# Side-chain swaps in a minibinder against Rab1a

The target was Rab1a from Hexamita inflata.

Target sequence: MNQKFNKTFKIIIEGARNPGKTQLFCELLNKNYNEAEIGPELGIEIVQYQNINYKLQIWDTHRQYNHMKLATMHYKGTHVVLIVFDVGNIETFNLCSMYIEQIRSNCHQNTQIMLVGQQFNYIRQVRIDEPILLAEMNNITYTEINYLEDTQQAIILLKQRITALAITNEYQ

Starting binder: SDEEIERKFDRFLDAAERRGIDPEAFVRLYVRQFPRRGDAPTLIRLAIEVLRRRVKDDELFERLRDILLS

Co-folded model of the target and the binder:
Amino acid sequence: MNQKFNKTFKIIIEGARNPGKTQLFCELLNKNYNEAEIGPELGIEIVQYQNINYKLQIWDTHRQYNHMKLATMHYKGTHVVLIVFDVGNIETFNLCSMYIEQIRSNCHQNTQIMLVGQQFNYIRQVRIDEPILLAEMNNITYTEINYLEDTQQAIILLKQRITALAITNEYQ
Amino acid sequence: SDEEIERKFDRFLDAAERRGIDPEAFVRLYVRQFPRRGDAPTLIRLAIEVLRRRVKDDELFERLRDILLS
């Protein structure tokens, strides 16, 4: 691996309405959630993984105020899709398999998928074993983020896992 | 194809069994996640056919079938 190259990986965030997509987008980019603005959103985050700097080009799809053809552009060339749900809202979880099928039907076969559960409060409607089983059923990975605890290390680890998945896509 | 749907359900059931997941919980997860697609009646029918072959306890089979049909 040539350590002089910056590689750019395209990451999109998908999920049902109100699963915390913009919250995760802001966390990945070290932005304050309350400062998020309406509109198409793209951010660049540099992640060092195994002594190589990688660019993560991250798209928040619920901010698509551009021409409707941009949705198909987001899928083209995507390395990793994060499918997000709120563990306190079973309805956001119940739609995850639909998004998995949508990505499998519209993205390159090498596109990697990560299921991301987010806990924003003490109410839990989705038992932990359910998303783990769903991920196993679809040969994808599951990560859960608990915002009631210190999230800083969890987000650092998540960026590392996203980068590792993106590298798998690159070398397939 | 019907055979692919059955094989997929069969694989999911195997995964649930390996994890020690209660069969009723598995079937509830399946109903929530998959039959909301346009082919829901076919998915339900084929899931019942796989369960008929794999579940020997008649009472358990009927409970699982009723969940699938709800």

All structures and outcomes here were predicted, not measured, and real binding may differ.

## Helices 1 and 2 facing target Leu133 and Met137

Mutant 1 carried p.Phe12Trp+p.Arg19His. In binder helix 1, Phe12 had rested against target Met137, while Arg19 had touched target Ile132 and formed a salt bridge with Glu136. Our model estimated that the pair diminished binding, so the starting binder remained the reference. The mutant could not be placed reliably. Losing the charge pair may have mattered, but neither swap was tested alone.

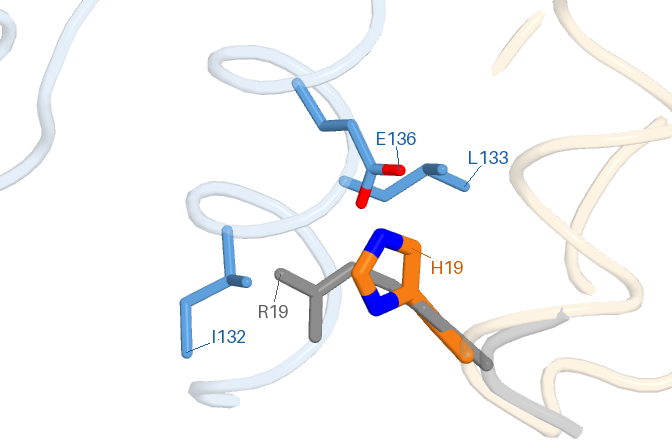
The p.Arg19His swap overlaid on the earlier pose, with the old side chain gray, the new one orange, and target Ile132, Leu133 and Glu136 blue. In every panel, a dashed line is a polar contact in that particular model; some don't hold up in repeat predictions, and the text doesn't count them.

Mutant 2 carried p.Ile21Met+p.Leu29Ile. Binder loop residue Ile21 had touched target Leu133, and Leu29 in helix 2 had met target Phe93 and Leu133. With these installed, the binder was predicted to be inferior. Its position was uncertain. Both swaps preserved hydrophobic character, which suggested that shape mattered here.

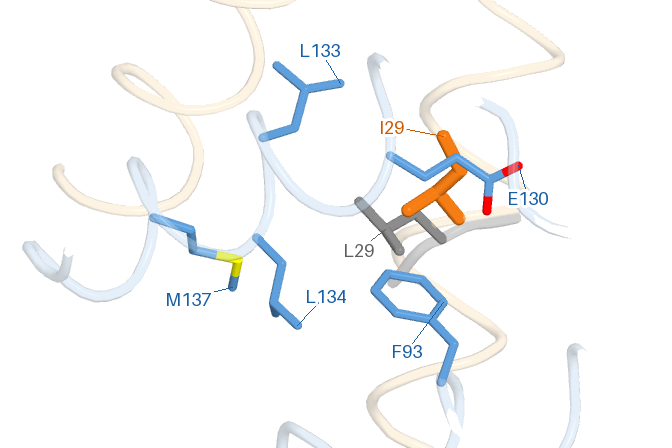
The p.Leu29Ile swap beside target Phe93, Leu133 and Leu134.

## Helix 2 and its loop near target Ser97

Mutant 3 carried p.Phe34Tyr+p.Asp58Pro. Binder Phe34 had lain against target Ser97; Asp58 in helix 4 had no lasting contact. The pair was expected to improve binding and became the reference. Tyr34 kept target Ser97, reached Leu134 and hydrogen-bonded to Asn138. Elsewhere, binder Phe26 gained target Met137, and binder Arg37 left target Glu101. The added hydroxyl plausibly helped, though Pro58 could have contributed indirectly.

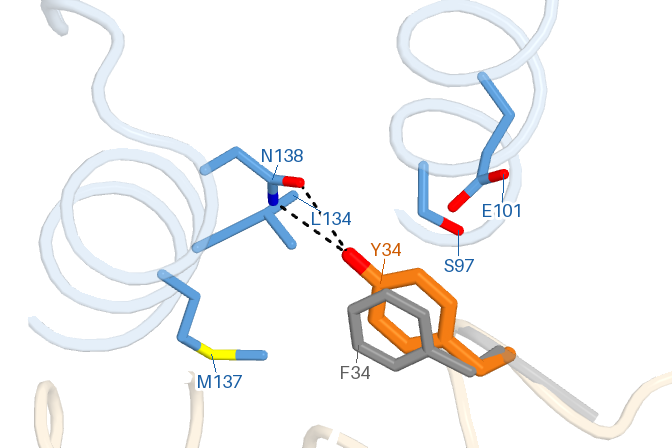
The p.Phe34Tyr swap beside target Ser97, Leu134 and Asn138.

Mutant 4 carried p.Lys8Arg+p.Arg37Phe. Binder Lys8 had paired with target Glu101, while loop residue Arg37 had no steady partner. Their computed effect was to strengthen binding, and both were kept. Arg8 retained the salt bridge, and Phe37 settled against target Ser97 and Met98. Covering the nonpolar methionine with a ring was a likely, though not isolated, benefit.

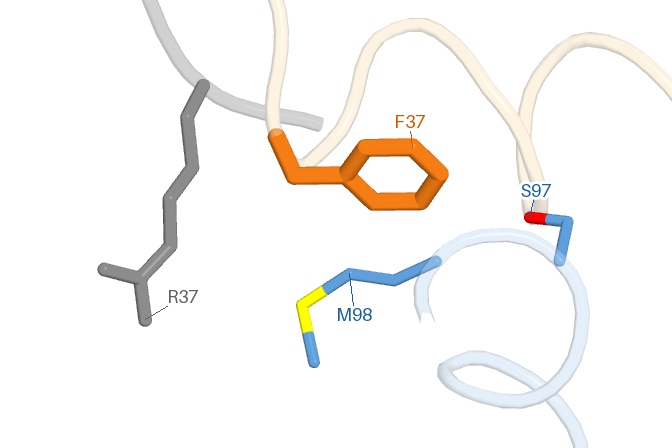
The p.Arg37Phe swap beside target Ser97 and Met98, with the old binder overlaid on the new pose.

## Contacts spanning target Asn94 to Met137

Mutant 5 carried p.Phe12Ile+p.Arg32His+p.Phe37Asp. Binder Phe12 had touched target Met137, Arg32 had engaged target Asn94 and Glu130, and Phe37 had covered target Ser97 and Met98. This variant was predicted to bind far less tightly than the reference. No dependable complex emerged, perhaps because both phenyl rings and a salt-bridging arginine went at once.

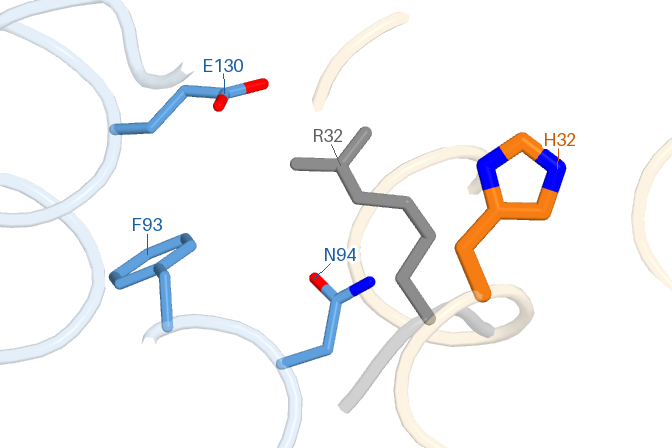
The p.Arg32His swap overlaid on the earlier pose, near target Phe93, Asn94 and Glu130.

Mutant 6 carried p.Arg8Lys+p.Phe12Trp+p.Arg36Gly+p.Ser70Ala. Binder Arg8 had paired with target Glu101, Phe12 had met target Met137, and Arg36 had paired with target Glu91 and touched Asn94. Ser70 had no steady contact. Versus the reference, modelled binding was far worse. The binder's placement was unresolved; glycine may have cost a salt bridge and loosened the loop.

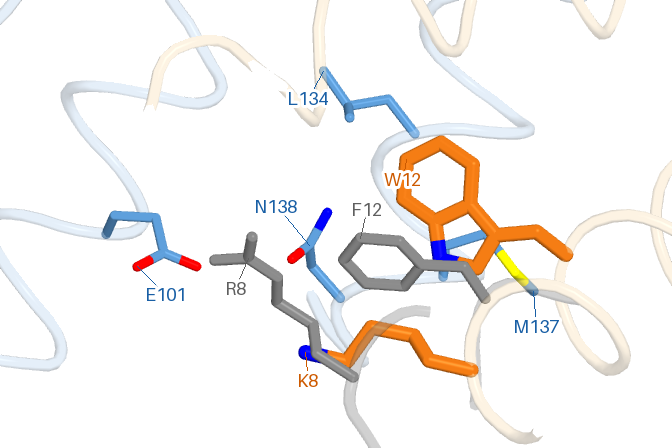
The p.Arg8Lys+p.Phe12Trp swaps near target Glu101, Met137 and Asn138.

Mutant 7 carried p.Arg8Asn+p.Gln33Leu+p.Phe37Leu. Binder Gln33 had hydrogen-bonded to the target backbone at Phe93 and Ser97, and to the Ser97 side chain. Arg8 had paired with target Glu101, and Phe37 had covered target Ser97 and Met98. Our model estimated that the swaps diminished binding. Leu37 kept the same partners, but Asn8 lost the salt bridge, and Leu33 hydrogen-bonded only through its backbone. The missing polar contacts seemed the likeliest cause.

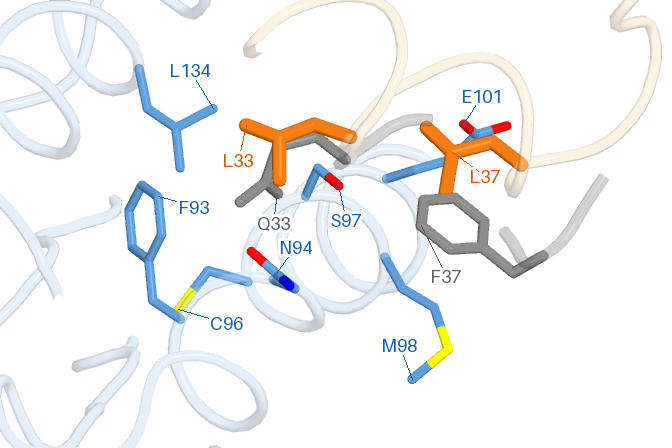
The p.Gln33Leu+p.Phe37Leu swaps near target Phe93, Asn94, Ser97 and Met98.

Mutant 8 carried p.Phe12Met+p.Phe37Ile, replacing the binder rings that had met target Met137 and target Ser97 and Met98, respectively. With both installed, the binder was predicted to be far inferior. It found no trustworthy position. Aliphatic chains may have been poor substitutes for flat rings at one or both sites.

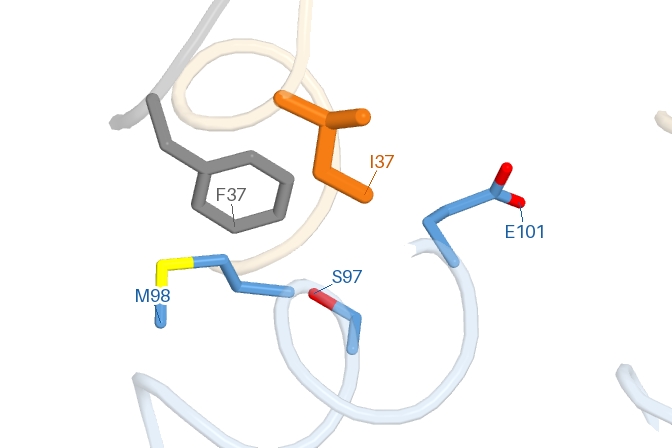
The p.Phe37Ile swap near target Ser97, Met98 and Glu101.

Mutant 9 carried p.Arg8Lys+p.Phe12Trp+p.Phe37Arg+p.Gly38Glu. Binder Arg8, Phe12 and Phe37 had engaged target Glu101, Met137 and the Ser97–Met98 patch, respectively; Gly38 had no steady partner. The set was expected to weaken binding greatly. New contacts could not be assigned, but removing the loop's ring and flexible glycine may have contributed.

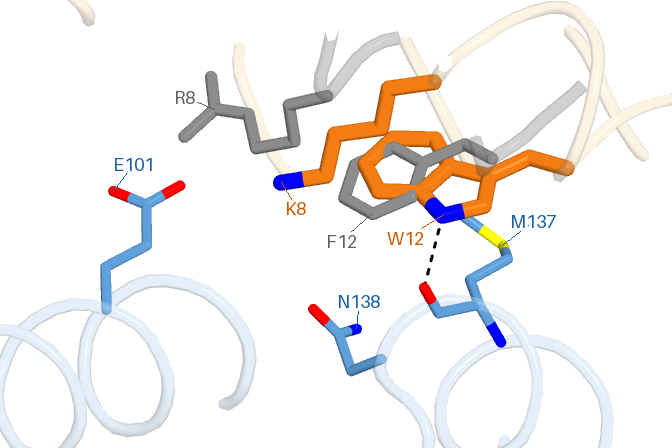
The p.Arg8Lys+p.Phe12Trp swaps beside target Glu101, Met137 and Asn138.

## The surface around target Leu133 and Glu136

Mutant 10 carried p.Phe12Trp+p.Arg19His+p.Leu64Ala. Binder Phe12 had touched target Met137, Arg19 had paired with target Glu136, and Leu64 in helix 4 had no lasting contact. Their predicted effect was to strengthen binding, and this became the reference. Trp12 stayed on target Met137, while His19 touched target Ile132 and Leu133 and hydrogen-bonded to Glu136. Neighbouring contacts shifted, and binder Arg8 lost its salt bridge. The same helix 1 swaps had fared worse in mutant 1, so their value apparently depended on Ala64 or the swaps adopted since.

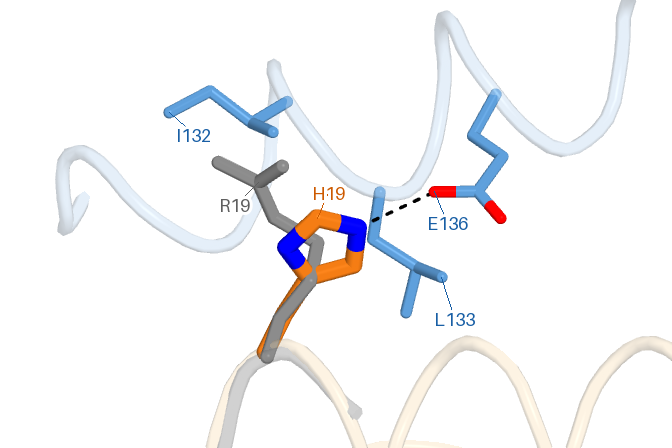
The p.Arg19His swap near target Ile132, Leu133 and Glu136, with the old binder overlaid on the new pose.

Mutant 11 carried p.His19Lys+p.Leu29Asn+p.Gln33Asn. Binder His19 had bonded to target Glu136, Leu29 had touched target Glu130, and Gln33 had bonded to target Phe93 and Ser97. By prediction, this variant bound far less tightly than the reference. No reliable arrangement was found. Asparagine may have been too polar at position 29 and too short at 33.

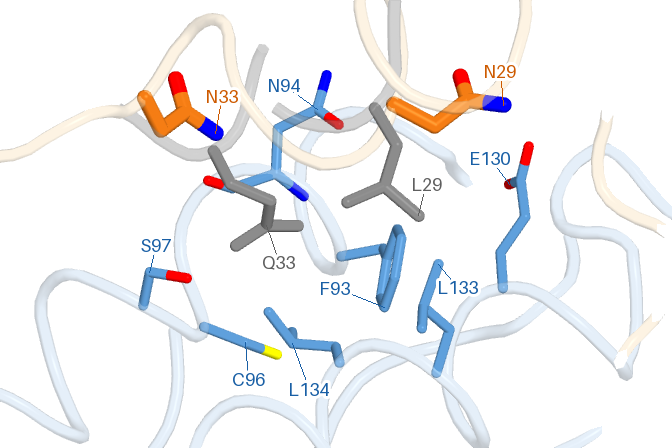
The p.Leu29Asn+p.Gln33Asn swaps overlaid on the earlier pose, near target Phe93, Ser97, Glu130 and Leu133.

Mutant 12 carried p.Trp12Glu+p.His19Tyr+p.Phe26Met+p.Tyr34Gln. Binder Trp12 and Phe26 had both touched target Met137, while His19 and Tyr34 had bonded to target Glu136 and Ser97, respectively. Versus the reference, computed binding was far worse. The complex was too uncertain to read, but stripping the rings from around target Met137 and introducing a charge there was a plausible cause.

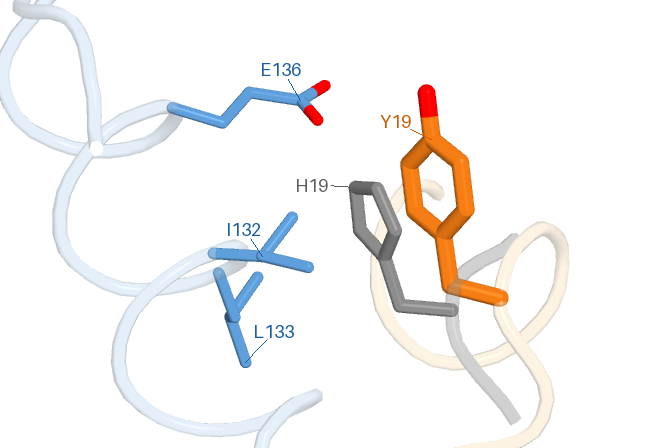
The p.His19Tyr swap overlaid on the earlier pose, near target Ile132, Leu133 and Glu136.

## The binding face and its supporting helices

Mutant 13 carried p.Arg7Ala+p.Leu43Phe+p.Ala47Leu+p.Glu59Gly, at positions in binder helices 1, 3 and 4 without steady target contacts. Our model estimated that the set boosted binding, and it became the reference. The new residues also stayed off the target. Binder Leu29 gained target Met137, and Gln33 gained a backbone hydrogen bond to target Ser97 as Tyr34 lost its bond there. These shifts did not clearly explain the gain; altered internal packing was one possibility.

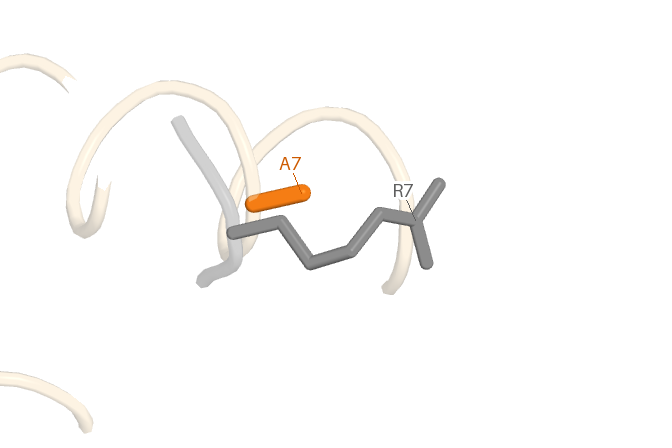
The p.Arg7Ala swap, with no target residue near enough to draw.

Mutant 14 carried p.Ala16Ser+p.His19Met+p.Gln33Glu+p.Tyr34Asp. Binder Ala16 and His19 had touched target Leu133, and Gln33 and Tyr34 had met target Ser97. With these installed, the binder was predicted to be far inferior. It could not be positioned with confidence. Glutamate lacks glutamine's hydrogen-bond-donating amide, and the added acids may have suited this already acidic surface poorly.

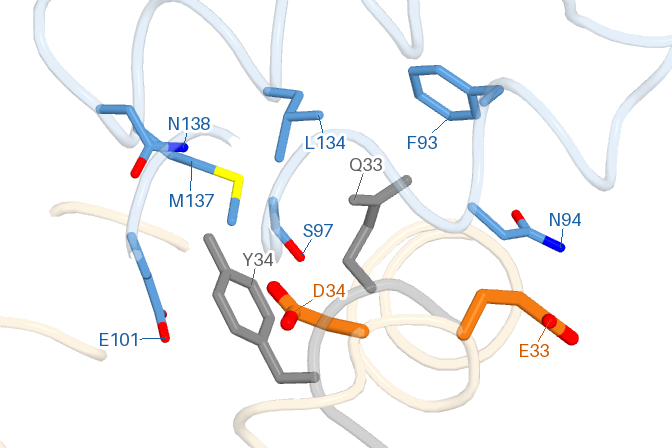
The p.Gln33Glu+p.Tyr34Asp swaps overlaid on the earlier pose, near target Phe93, Ser97, Glu101 and Asn138.

Mutant 15 carried p.Arg32Leu+p.Phe37Tyr. Binder Arg32 had leaned on target Asn94, while Phe37 had no steady contact in this reference. The pair was expected to weaken binding greatly. Leu32 only grazed target Asn94, Tyr37 found no lasting partner, and binder Leu29 lost target Met137. Arginine's reach and charge may have mattered, although these modest changes did not fully explain so large a drop.

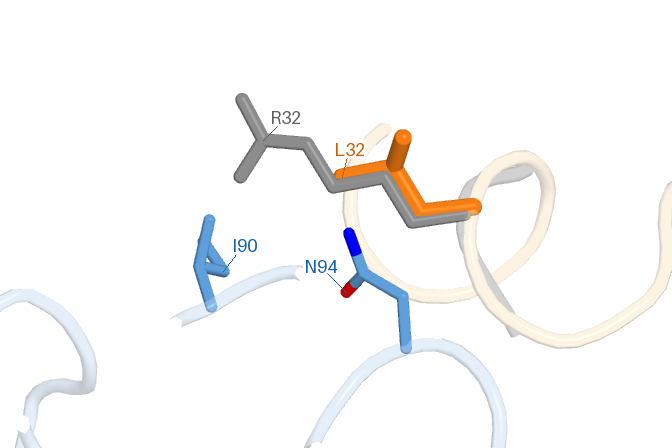
The p.Arg32Leu swap near target Ile90 and Asn94.

## The edges of the interface

Mutant 16 carried p.Ala15Ile+p.His19Arg. Binder Ala15 had touched target Glu136; His19 had bonded to it and met target Ile132 and Leu133. Their modelled effect was to weaken binding. Ile15 added target Leu133, while Arg19 left that residue and formed a salt bridge with target Glu136. Binder Leu29 shifted from target Met137 to Leu133. The bulkier side chains may have disturbed the fit despite their new contacts.

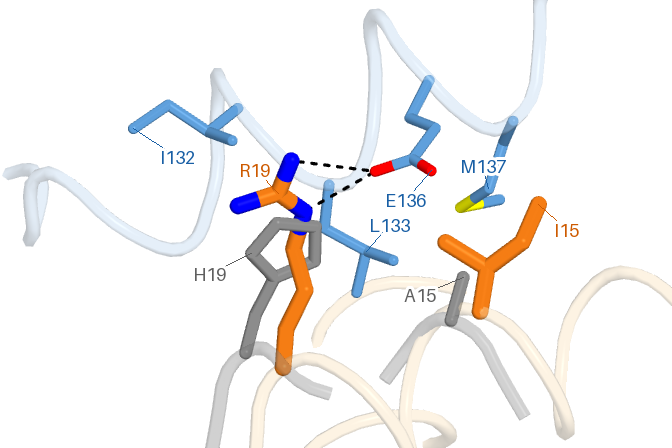
The p.Ala15Ile+p.His19Arg swaps near target Ile132, Leu133 and Glu136.

Mutant 17 carried p.Pro35Gly+p.Thr42Arg+p.Lys56Arg. Binder loop residues Pro35 and Lys56, and Thr42 in helix 3, had no lasting target contacts. This variant was predicted to bind more tightly than the reference and replaced it. The new residues made no steady contacts either, but binder Tyr34 and Phe37 regained target Leu134 and Met98, respectively. Binder Leu29 traded target Glu130 and Met137 for Leu133. Glycine may have let the nearby rings settle, though its role was not isolated.

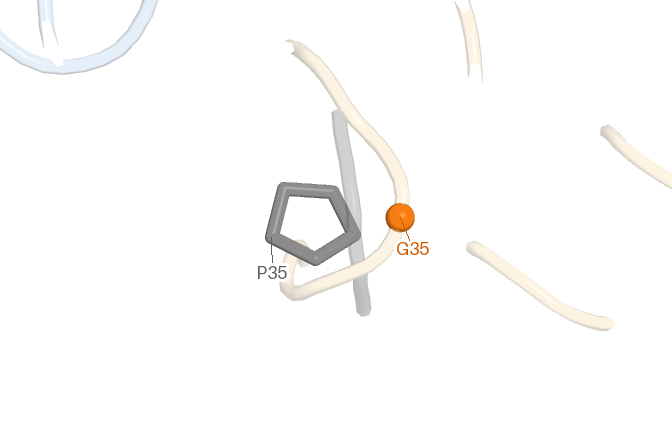
The p.Pro35Gly swap, with no target residue near enough to draw.

## The whole interface

Mutant 17 was the best design, predicted to bind far better than the start, with a confidently modelled interface. It combined the swaps of mutants 3, 4, 10, 13 and 17.

Final binder: SDEEIEARFDRWLDAAERHGIDPEAFVRLYVRQYGRFGDAPRFIRLLIEVLRRRVRDPGLFERARDILLS

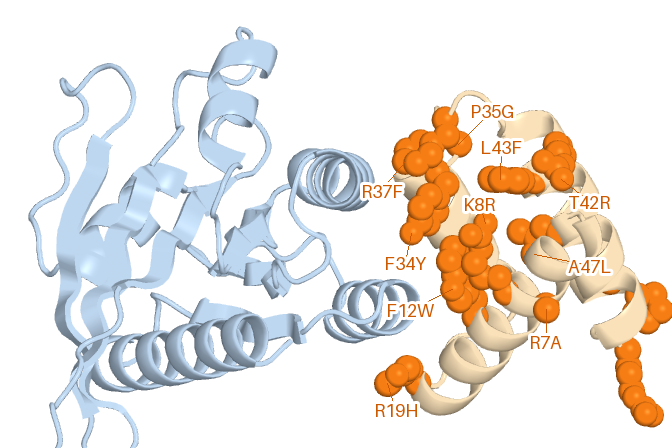
The final complex, with the target pale blue, the binder pale orange and side chains that differ from the start as orange spheres.

The predictions favored a nonpolar centre: aromatic binder residues at 12 and 26 against target Met137, with binder Ala16, Ile21 and Leu29 around target Leu133. Beside it, they favored hydrogen bonds from binder Gln33 to target Phe93 and Ser97, and from binder Tyr34 to target Asn138. At the rim, binder Ala15, Arg18 and His19 met target Glu136, binder Arg32 reached target Asn94 and Glu130, and binder Phe37 covered target Met98.

The predictions disfavored sets that removed the ring at binder position 12, replaced Arg32 or Gln33, or put acids on the binding face. Every mutant combined several swaps, so these preferences remained inferences. They also depended on context: Trp12 with His19 was favored in only one of the two backgrounds where the pair was introduced, and swaps away from the interface improved predicted binding too.